Student: What is the target, and where does the antibody Fv sit on it?

Tutor: It is an anti-sigma factor antagonist from Couchioplanes caeruleus, possibly just one domain. The site spans two helical stretches and nearby loops.

Student: The target sequence is: MTDTEPWAGPSAPPPPASVTVVGTTDALTIAVAGELDAANRVAVHDALHDAIAARSPRHVVIDLAGLSFCDTAGIRVLAGILRQLTVDGTTCHVRKPQPHVARLLRLIPTDAVVVP

The starting Fv is: VH: EVQLQESGPSLVKPSQTLSLTCSVTGDSITTGAWSWIRKFPGNKLEYMGYIIFGDFTEYHPSLKSRISITRDTSKNQHYLQLSSVTTEDTATYYCANLAKDYWGEGTLVTVSA VL: DIVLTQSPATLSVTPGDSVSLSCRASQSVSYRLHWYQQKSHESPRLLIKYASQSASGIPSRFSGSGSGTDFTLSINSVETEDFGMYFCQQSYDFPYTFGGGTKLEIK

Here is the predicted structure of the unmutated complex.
Amino acid sequence: MTDTEPWAGPSAPPPPASVTVVGTTDALTIAVAGELDAANRVAVHDALHDAIAARSPRHVVIDLAGLSFCDTAGIRVLAGILRQLTVDGTTCHVRKPQPHVARLLRLIPTDAVVVP
Amino acid sequence: EVQLQESGPSLVKPSQTLSLTCSVTGDSITTGAWSWIRKFPGNKLEYMGYIIFGDFTEYHPSLKSRISITRDTSKNQHYLQLSSVTTEDTATYYCANLAKDYWGEGTLVTVSA
Amino acid sequence: DIVLTQSPATLSVTPGDSVSLSCRASQSVSYRLHWYQQKSHESPRLLIKYASQSASGIPSRFSGSGSGTDFTLSINSVETEDFGMYFCQQSYDFPYTFGGGTKLEIK
């Protein structure tokens, strides 16, 4: 019989955000789904960073339709990725952010196009 | 044809501020990342920092208390200021846009008493 | 900071030889490793981007390979115009960093 923590409630951590890659080396779509916050920001950053690095795309679509929660730690992840794409000379669209994520995105200095 | 040209003093005294201008012709600095890179004696290259849209900058951590990169889009120029220089700042300074493989000709700046 | 270690520091070769230059990163940079050439009195020139993609206008004798931490620039049949310095550069994490360089010189 293993020790069980007496209190943690909810009894399980929130599901991690997922990063899904679709497309070719020239036109890459990266979907971010779930909840992006301080608890998973490093893992999500590394997944986004590595997906882009592995493909060296000319154009990236970051699809946020499935991103149900994003706080200030999460928005800083997205900001870092958008800056990297600018430095790389890669064009970028950010697609389908939910309203609260869209509001946070307006705080990022970026030339990426945000598409509902 | 795109050209990047550094200009500024070739000799700076310790403790002064090094100020350089990068003049860009043939392309616009309004988009993309525009950077400063220096090459020390002995062929060591250092990426000093960049400026992008919205005048957002990111600087090498070892320089961030002394460095400023700015731009004037109406003149199509970007600028480097490095304060409190020492002889260790002696280097050839390049302006660049690495994504487009744009490099200036480089300008040697010597910091000497 | 990600340290890039280039070896050898100097390669002495005869025109027509084929050579390989090494760049090793202190942590993975995925494919975000680029190769530059700098000849005497010139600015750097991009040869290979993203480990293996030839830059525009670069002769086919230049090729790159590798990922993660170990990268190689190959020059097939060195020509007299190829002598000079070669630098690797990573764009994986800021600050972006360069290797210490390999000097390719005539034997």

How should I read the results?

Tutor: Every structure and outcome here comes from computation, not experiment. Numbering runs sequentially along each chain, not by an antibody scheme. Each round is compared with the template, the best design so far.

Student: Round 1 combines heavy-chain I52W and light-chain S30D. I52 rests against target R83 and T86, while S30 grazes target D50 and A53. What happens?

Tutor: Predicted binding is far weaker, with no reliable placement of the Fv. Tryptophan may crowd the helix, or aspartate may repel D50; the pair cannot be separated.

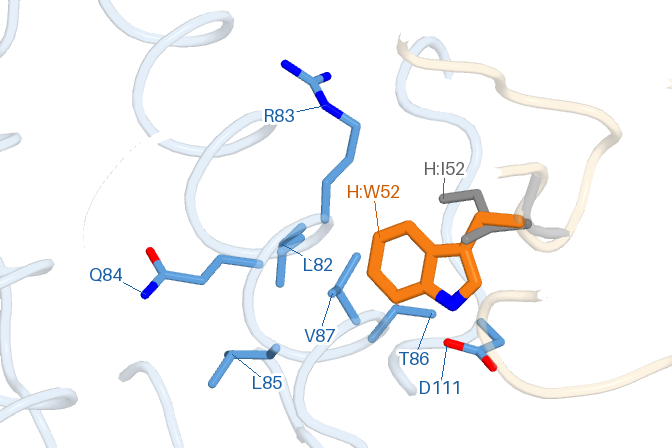
Heavy-chain I52W laid onto the template's pose near target R83, T86 and V87, with the old side chain gray, the new one orange and target residues blue. Throughout, dashed lines are the polar contacts of just the one model drawn; only those that persist from model to model count as bonds in the text.

Student: And heavy-chain F56L, where the ring lies against target R83 and P109?

Tutor: It is predicted to be tolerated, and the template stays. Leucine keeps both contacts, so an aromatic ring seems unnecessary.

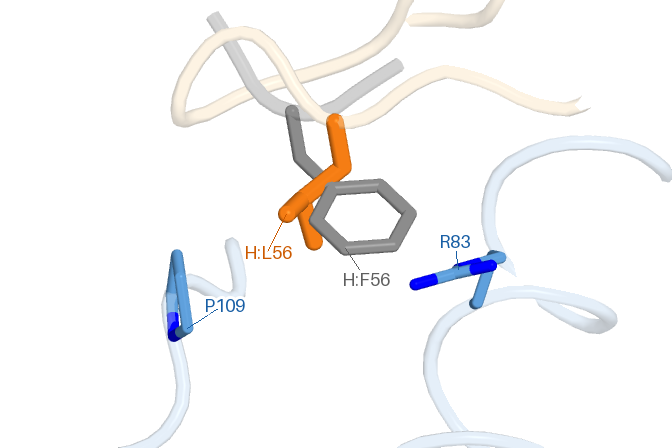
Heavy-chain F56L beside target R83 and P109.

Student: Heavy-chain E58 has no lasting target contact. What does E58D do?

Tutor: Computed binding is about level, so the template stands. The shorter acid makes no steady contact either.

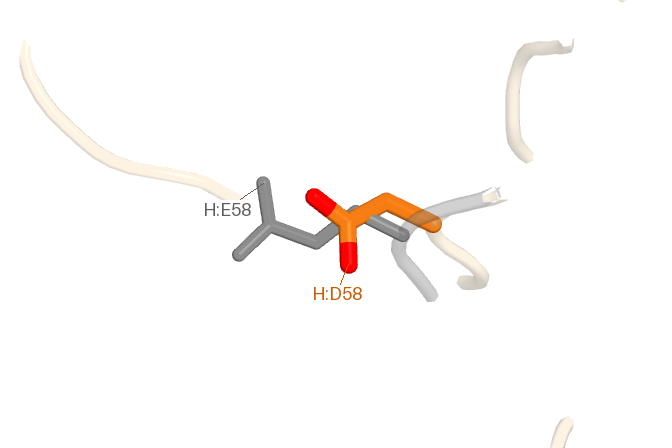
Heavy-chain E58D, with no target residue close enough to draw.

Student: Round 4 pairs heavy-chain T31K with light-chain Y50K. T31 skims target D111, and Y50 leans on target S56.

Tutor: The modelled interface deteriorates sharply, leaving no trustworthy pose. Without contacts to inspect, neither lysine can be singled out.

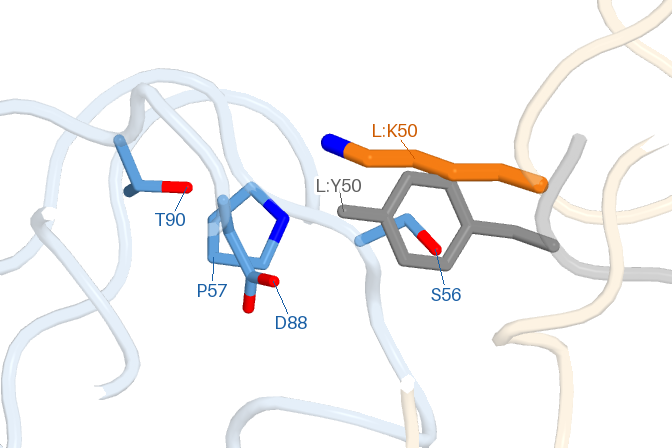
Light-chain Y50K near target S56, P57 and D88.

Student: What about light-chain S30K, at the serine that grazes target D50 and A53?

Tutor: Computed binding goes up, and this becomes the template. Lysine lies against both residues, probably helped by its reach and a charge opposite to D50, although no salt bridge appears. Target P109 also trades contact with heavy-chain F56 for heavy-chain F53.

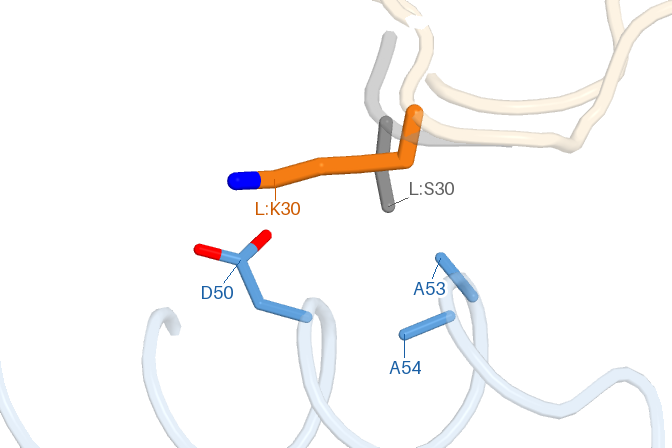
Light-chain S30K beside target D50, A53 and A54.

Student: Heavy-chain A99, in CDR-H3, lightly touches target V87, D88 and G89. How does A99D fare?

Tutor: It is predicted to be severely damaging, and no dependable pose emerges. Placing an acid next to D88 plausibly causes repulsion.

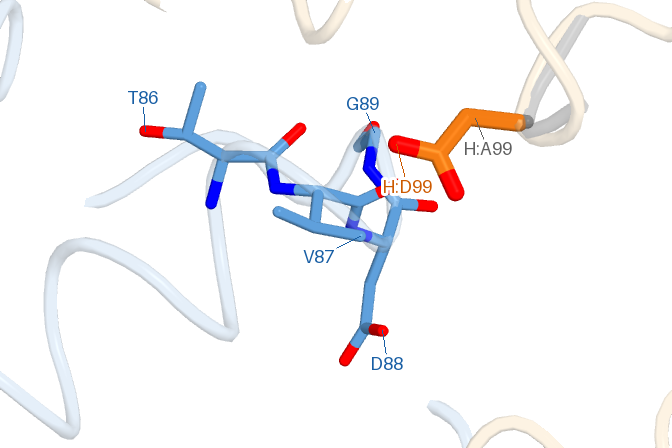
Heavy-chain A99D laid onto the template's pose near target V87, D88 and G89.

Student: Round 7 brings light-chain Y31M and Y50P. These tyrosines contact target A54 and S56, respectively.

Tutor: The modelled interface improves, and both mutations enter the template. M31 keeps A54 and adds a hydrogen bond between its backbone and that of target A53. P50 only brushes S56, which now hydrogen-bonds to light-chain R32. Removing two bulky rings may let the loops settle closer, but neither mutation can be credited alone.

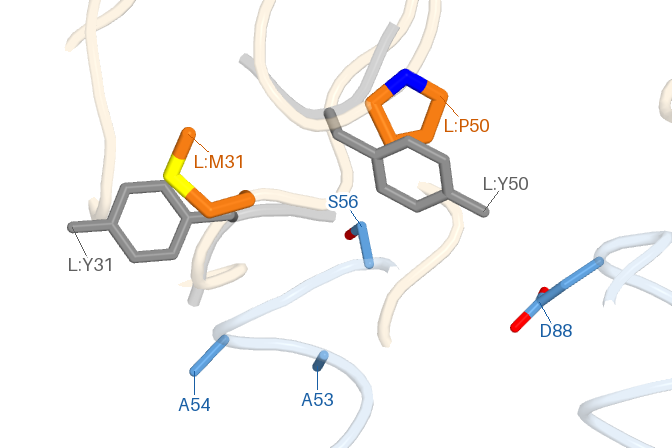
Light-chain Y31M and Y50P near target A53, A54 and S56.

Student: What about heavy-chain F53V, where the phenylalanine meets target P109 and T110?

Tutor: The predicted effect is positive, so valine is carried forward. It retains both contacts, and the backbone of heavy-chain G32 gains a hydrogen bond to target D111. The smaller side chain probably permits a closer approach.

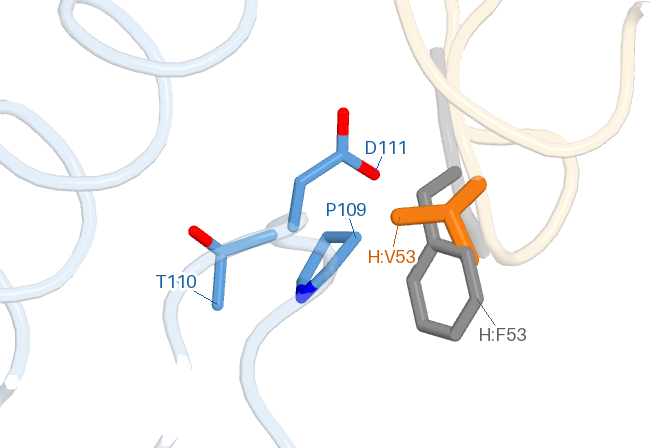
Heavy-chain F53V beside target P109, T110 and D111.

Student: Round 9 applies heavy-chain F56L to this template, where F56 again touches target R83 and P109.

Tutor: Predicted binding is much the same, and F56 stays. Leucine now holds only P109, suggesting that this position's R83 contact is dispensable.

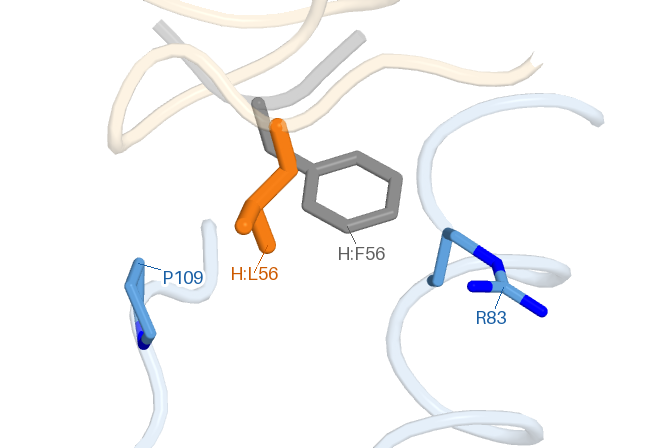
Heavy-chain F56L near target R83 and P109.

Student: And heavy-chain I52T? The isoleucine now contacts target R83, T86 and P109.

Tutor: The predicted effect is neutral, so it is not adopted. Threonine keeps only R83. New contacts may compensate: light-chain K30 reaches target A54, and light-chain Q53 hydrogen-bonds to target R58.

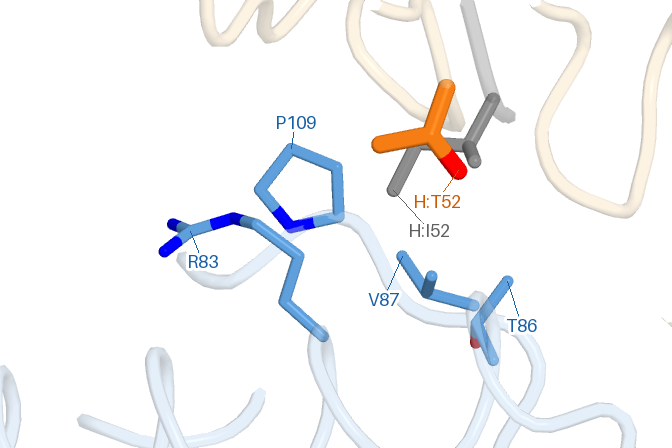
Heavy-chain I52T near target R83, T86 and P109.

Student: Light-chain R32 touches target A53, hydrogen-bonds to S56 and forms a salt bridge with D88. What does R32K do?

Tutor: It is predicted to be tolerated, though R32 remains. Lysine loses the S56 bond but preserves A53 and the salt bridge, so the charge may be what counts. Light-chain K49 also comes near the like-charged target R58.

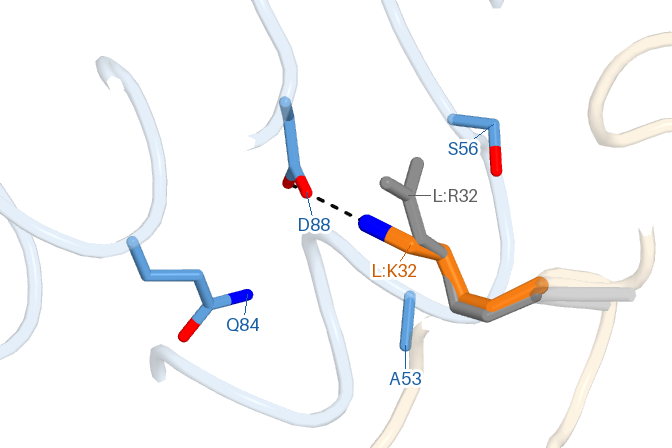
Light-chain R32K near target A53, S56 and D88.

Student: What of light-chain D93L, where the aspartate hydrogen-bonds to target H49?

Tutor: Computed binding holds steady, as does the template. Leucine hardly reaches H49, so that bond apparently contributes little.

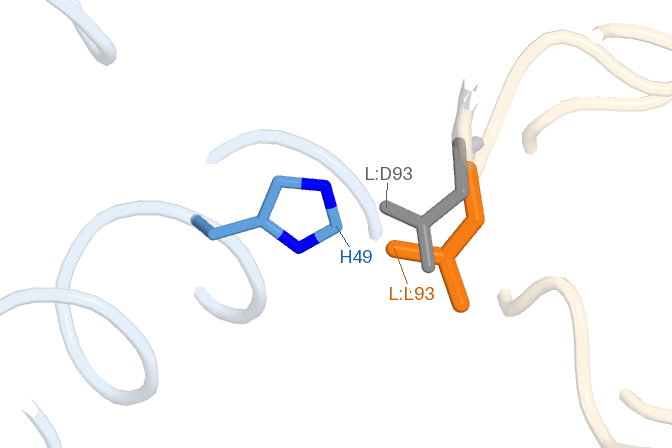
Light-chain D93L beside target H49.

Student: Round 13 combines heavy-chain F56P and light-chain Y92P. F56 contacts target R83 and P109. Y92 lies against target H49 and A53, hydrogen-bonding to D50 and, through its backbone, to H49.

Tutor: Computed binding goes down steeply. P56 keeps only P109, and P92 swaps all the tyrosine's contacts for target Q84. Heavy-chain V53 loses P109 and light-chain R32 loses S56, while heavy-chain E58 gains a salt bridge with R83. Losing Y92's network is a plausible cause, but either proline could distort its loop.

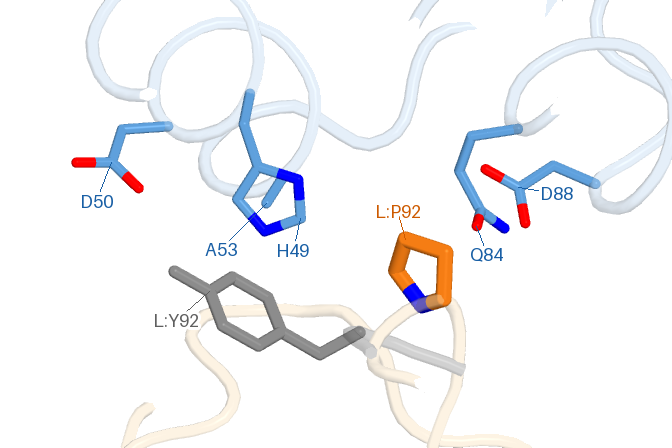
Light-chain Y92P near target H49, D50, A53 and Q84.

Student: How about heavy-chain Y50P with heavy-chain A99M? Y50 sits against target R83 and V87, and A99 skims target V87, D88 and G89.

Tutor: Predicted binding is weaker. P50 keeps V87 but loses R83, M99 presses against D88 and G89, and heavy-chain I52 picks up V87. The missing ring, a disturbed backbone or crowding at 99 could each outweigh the added contact.

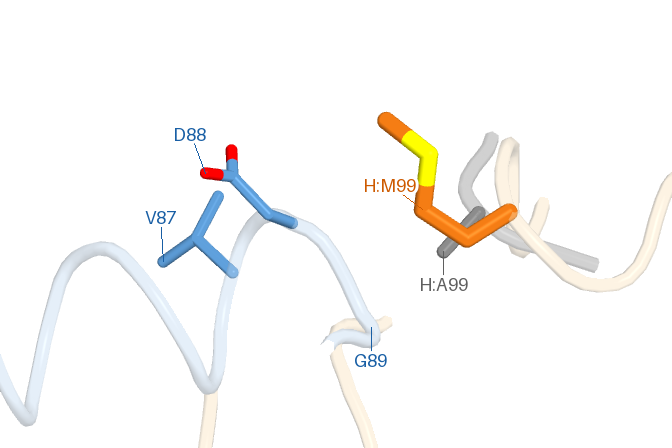
Heavy-chain A99M beside target V87, D88 and G89.

Student: Round 15 joins heavy-chain I52L and F56H. Both original residues touch target R83 and P109, and I52 also touches T86.

Tutor: The modelled interface is about as good, so the template is kept. Both positions release P109, but L52 retains R83 and T86, while H56 contacts R83 with a new hydrogen bond, perhaps an even trade. Light-chain K49 again nears target R58.

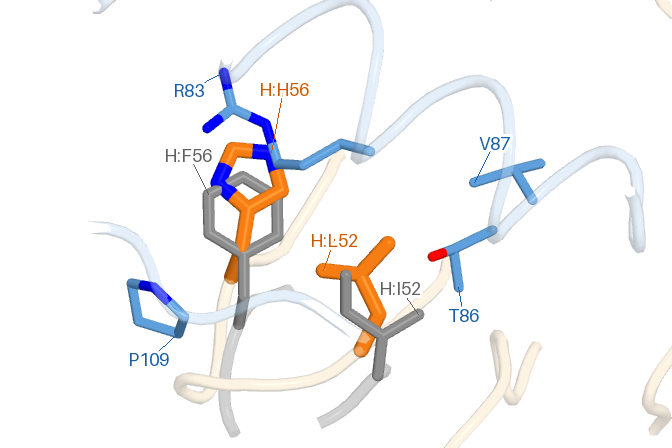
Heavy-chain I52L and F56H near target R83, T86 and P109.

Student: What about light-chain P50L with A51H? P50 brushes target S56, and A51 brushes target R55 and S56.

Tutor: The predicted effect is negative. L50 lies more fully against S56, while H51 finds no steady partner. The contacts do not explain the loss, though this loop may favor compact residues.

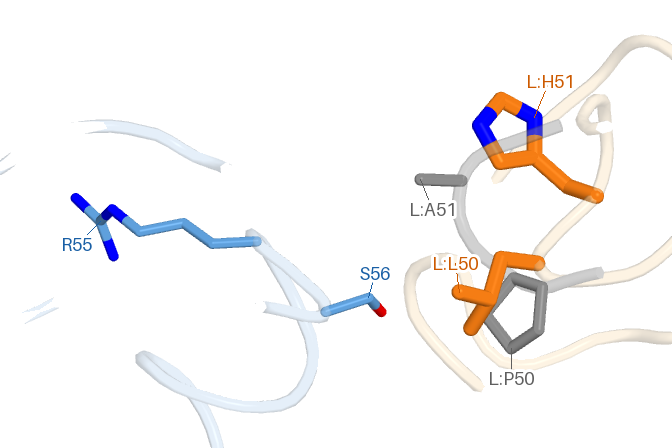
Light-chain P50L and A51H near target R55 and S56.

Student: And light-chain K30E with Y92D? K30 rests on target D50 and A53, and Y92 engages target H49, D50 and A53.

Tutor: The modelled interface deteriorates greatly. E30 keeps A53 but brings its negative charge near D50, and D92 has only a hydrogen bond to H49. Light-chain R32 and D93 lose their bonds to target S56 and H49. Repulsion and the lost ring may both contribute.

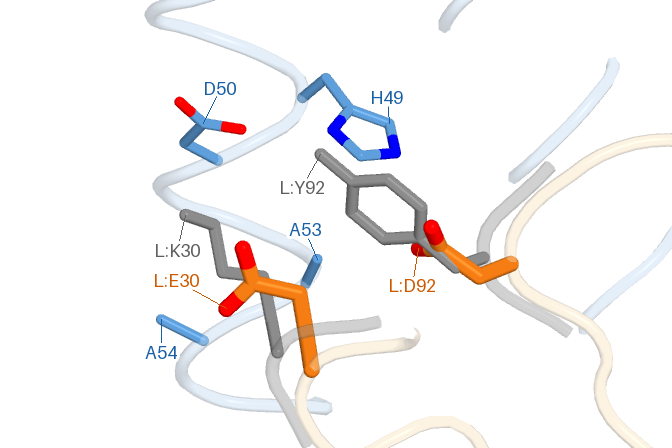
Light-chain Y92D and K30E near target H49, D50 and A53.

Student: Which design comes out best?

Tutor: The template from round 8, carrying light-chain S30K, Y31M and Y50P and heavy-chain F53V. Its predicted binding is far stronger than the starting design's, and its interface is modelled with confidence.

Its sequence is: VH: EVQLQESGPSLVKPSQTLSLTCSVTGDSITTGAWSWIRKFPGNKLEYMGYIIVGDFTEYHPSLKSRISITRDTSKNQHYLQLSSVTTEDTATYYCANLAKDYWGEGTLVTVSA VL: DIVLTQSPATLSVTPGDSVSLSCRASQSVKMRLHWYQQKSHESPRLLIKPASQSASGIPSRFSGSGSGTDFTLSINSVETEDFGMYFCQQSYDFPYTFGGGTKLEIK

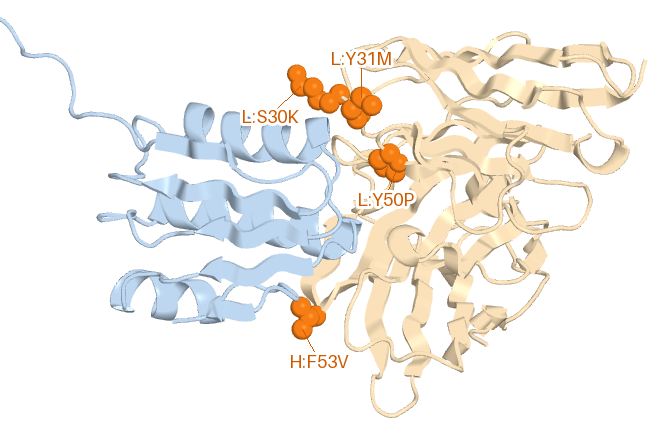
The final complex, with the target pale blue, the binder pale orange and side chains differing from the start as orange spheres.

Student: So what does this target want from a binder?

Tutor: Along the target's H49 to A54 helix, the predictions favor a long, positive side chain at light-chain 30 and keeping tyrosine at 92. Light-chain M31 and P50 are favored as a pair, and either arginine or lysine at 32 serves target D88.

Target V87 is covered by heavy-chain A33 and Y50 and light-chain Y96, with a small, neutral residue preferred at heavy-chain 99. Beside target P109 and T110, the predictions favor compact valine at heavy-chain 53, with the G32 backbone reaching target D111. Heavy-chain 52 and 56 accept several medium-sized side chains near target R83, and heavy-chain 58 and light-chain 93 appear to matter little.

The predictions disfavor acids facing target D88 and probably D50. Tryptophan at heavy-chain 52 and prolines at heavy-chain 50, heavy-chain 56 or light-chain 92 also warrant caution, although each appears only alongside another mutation.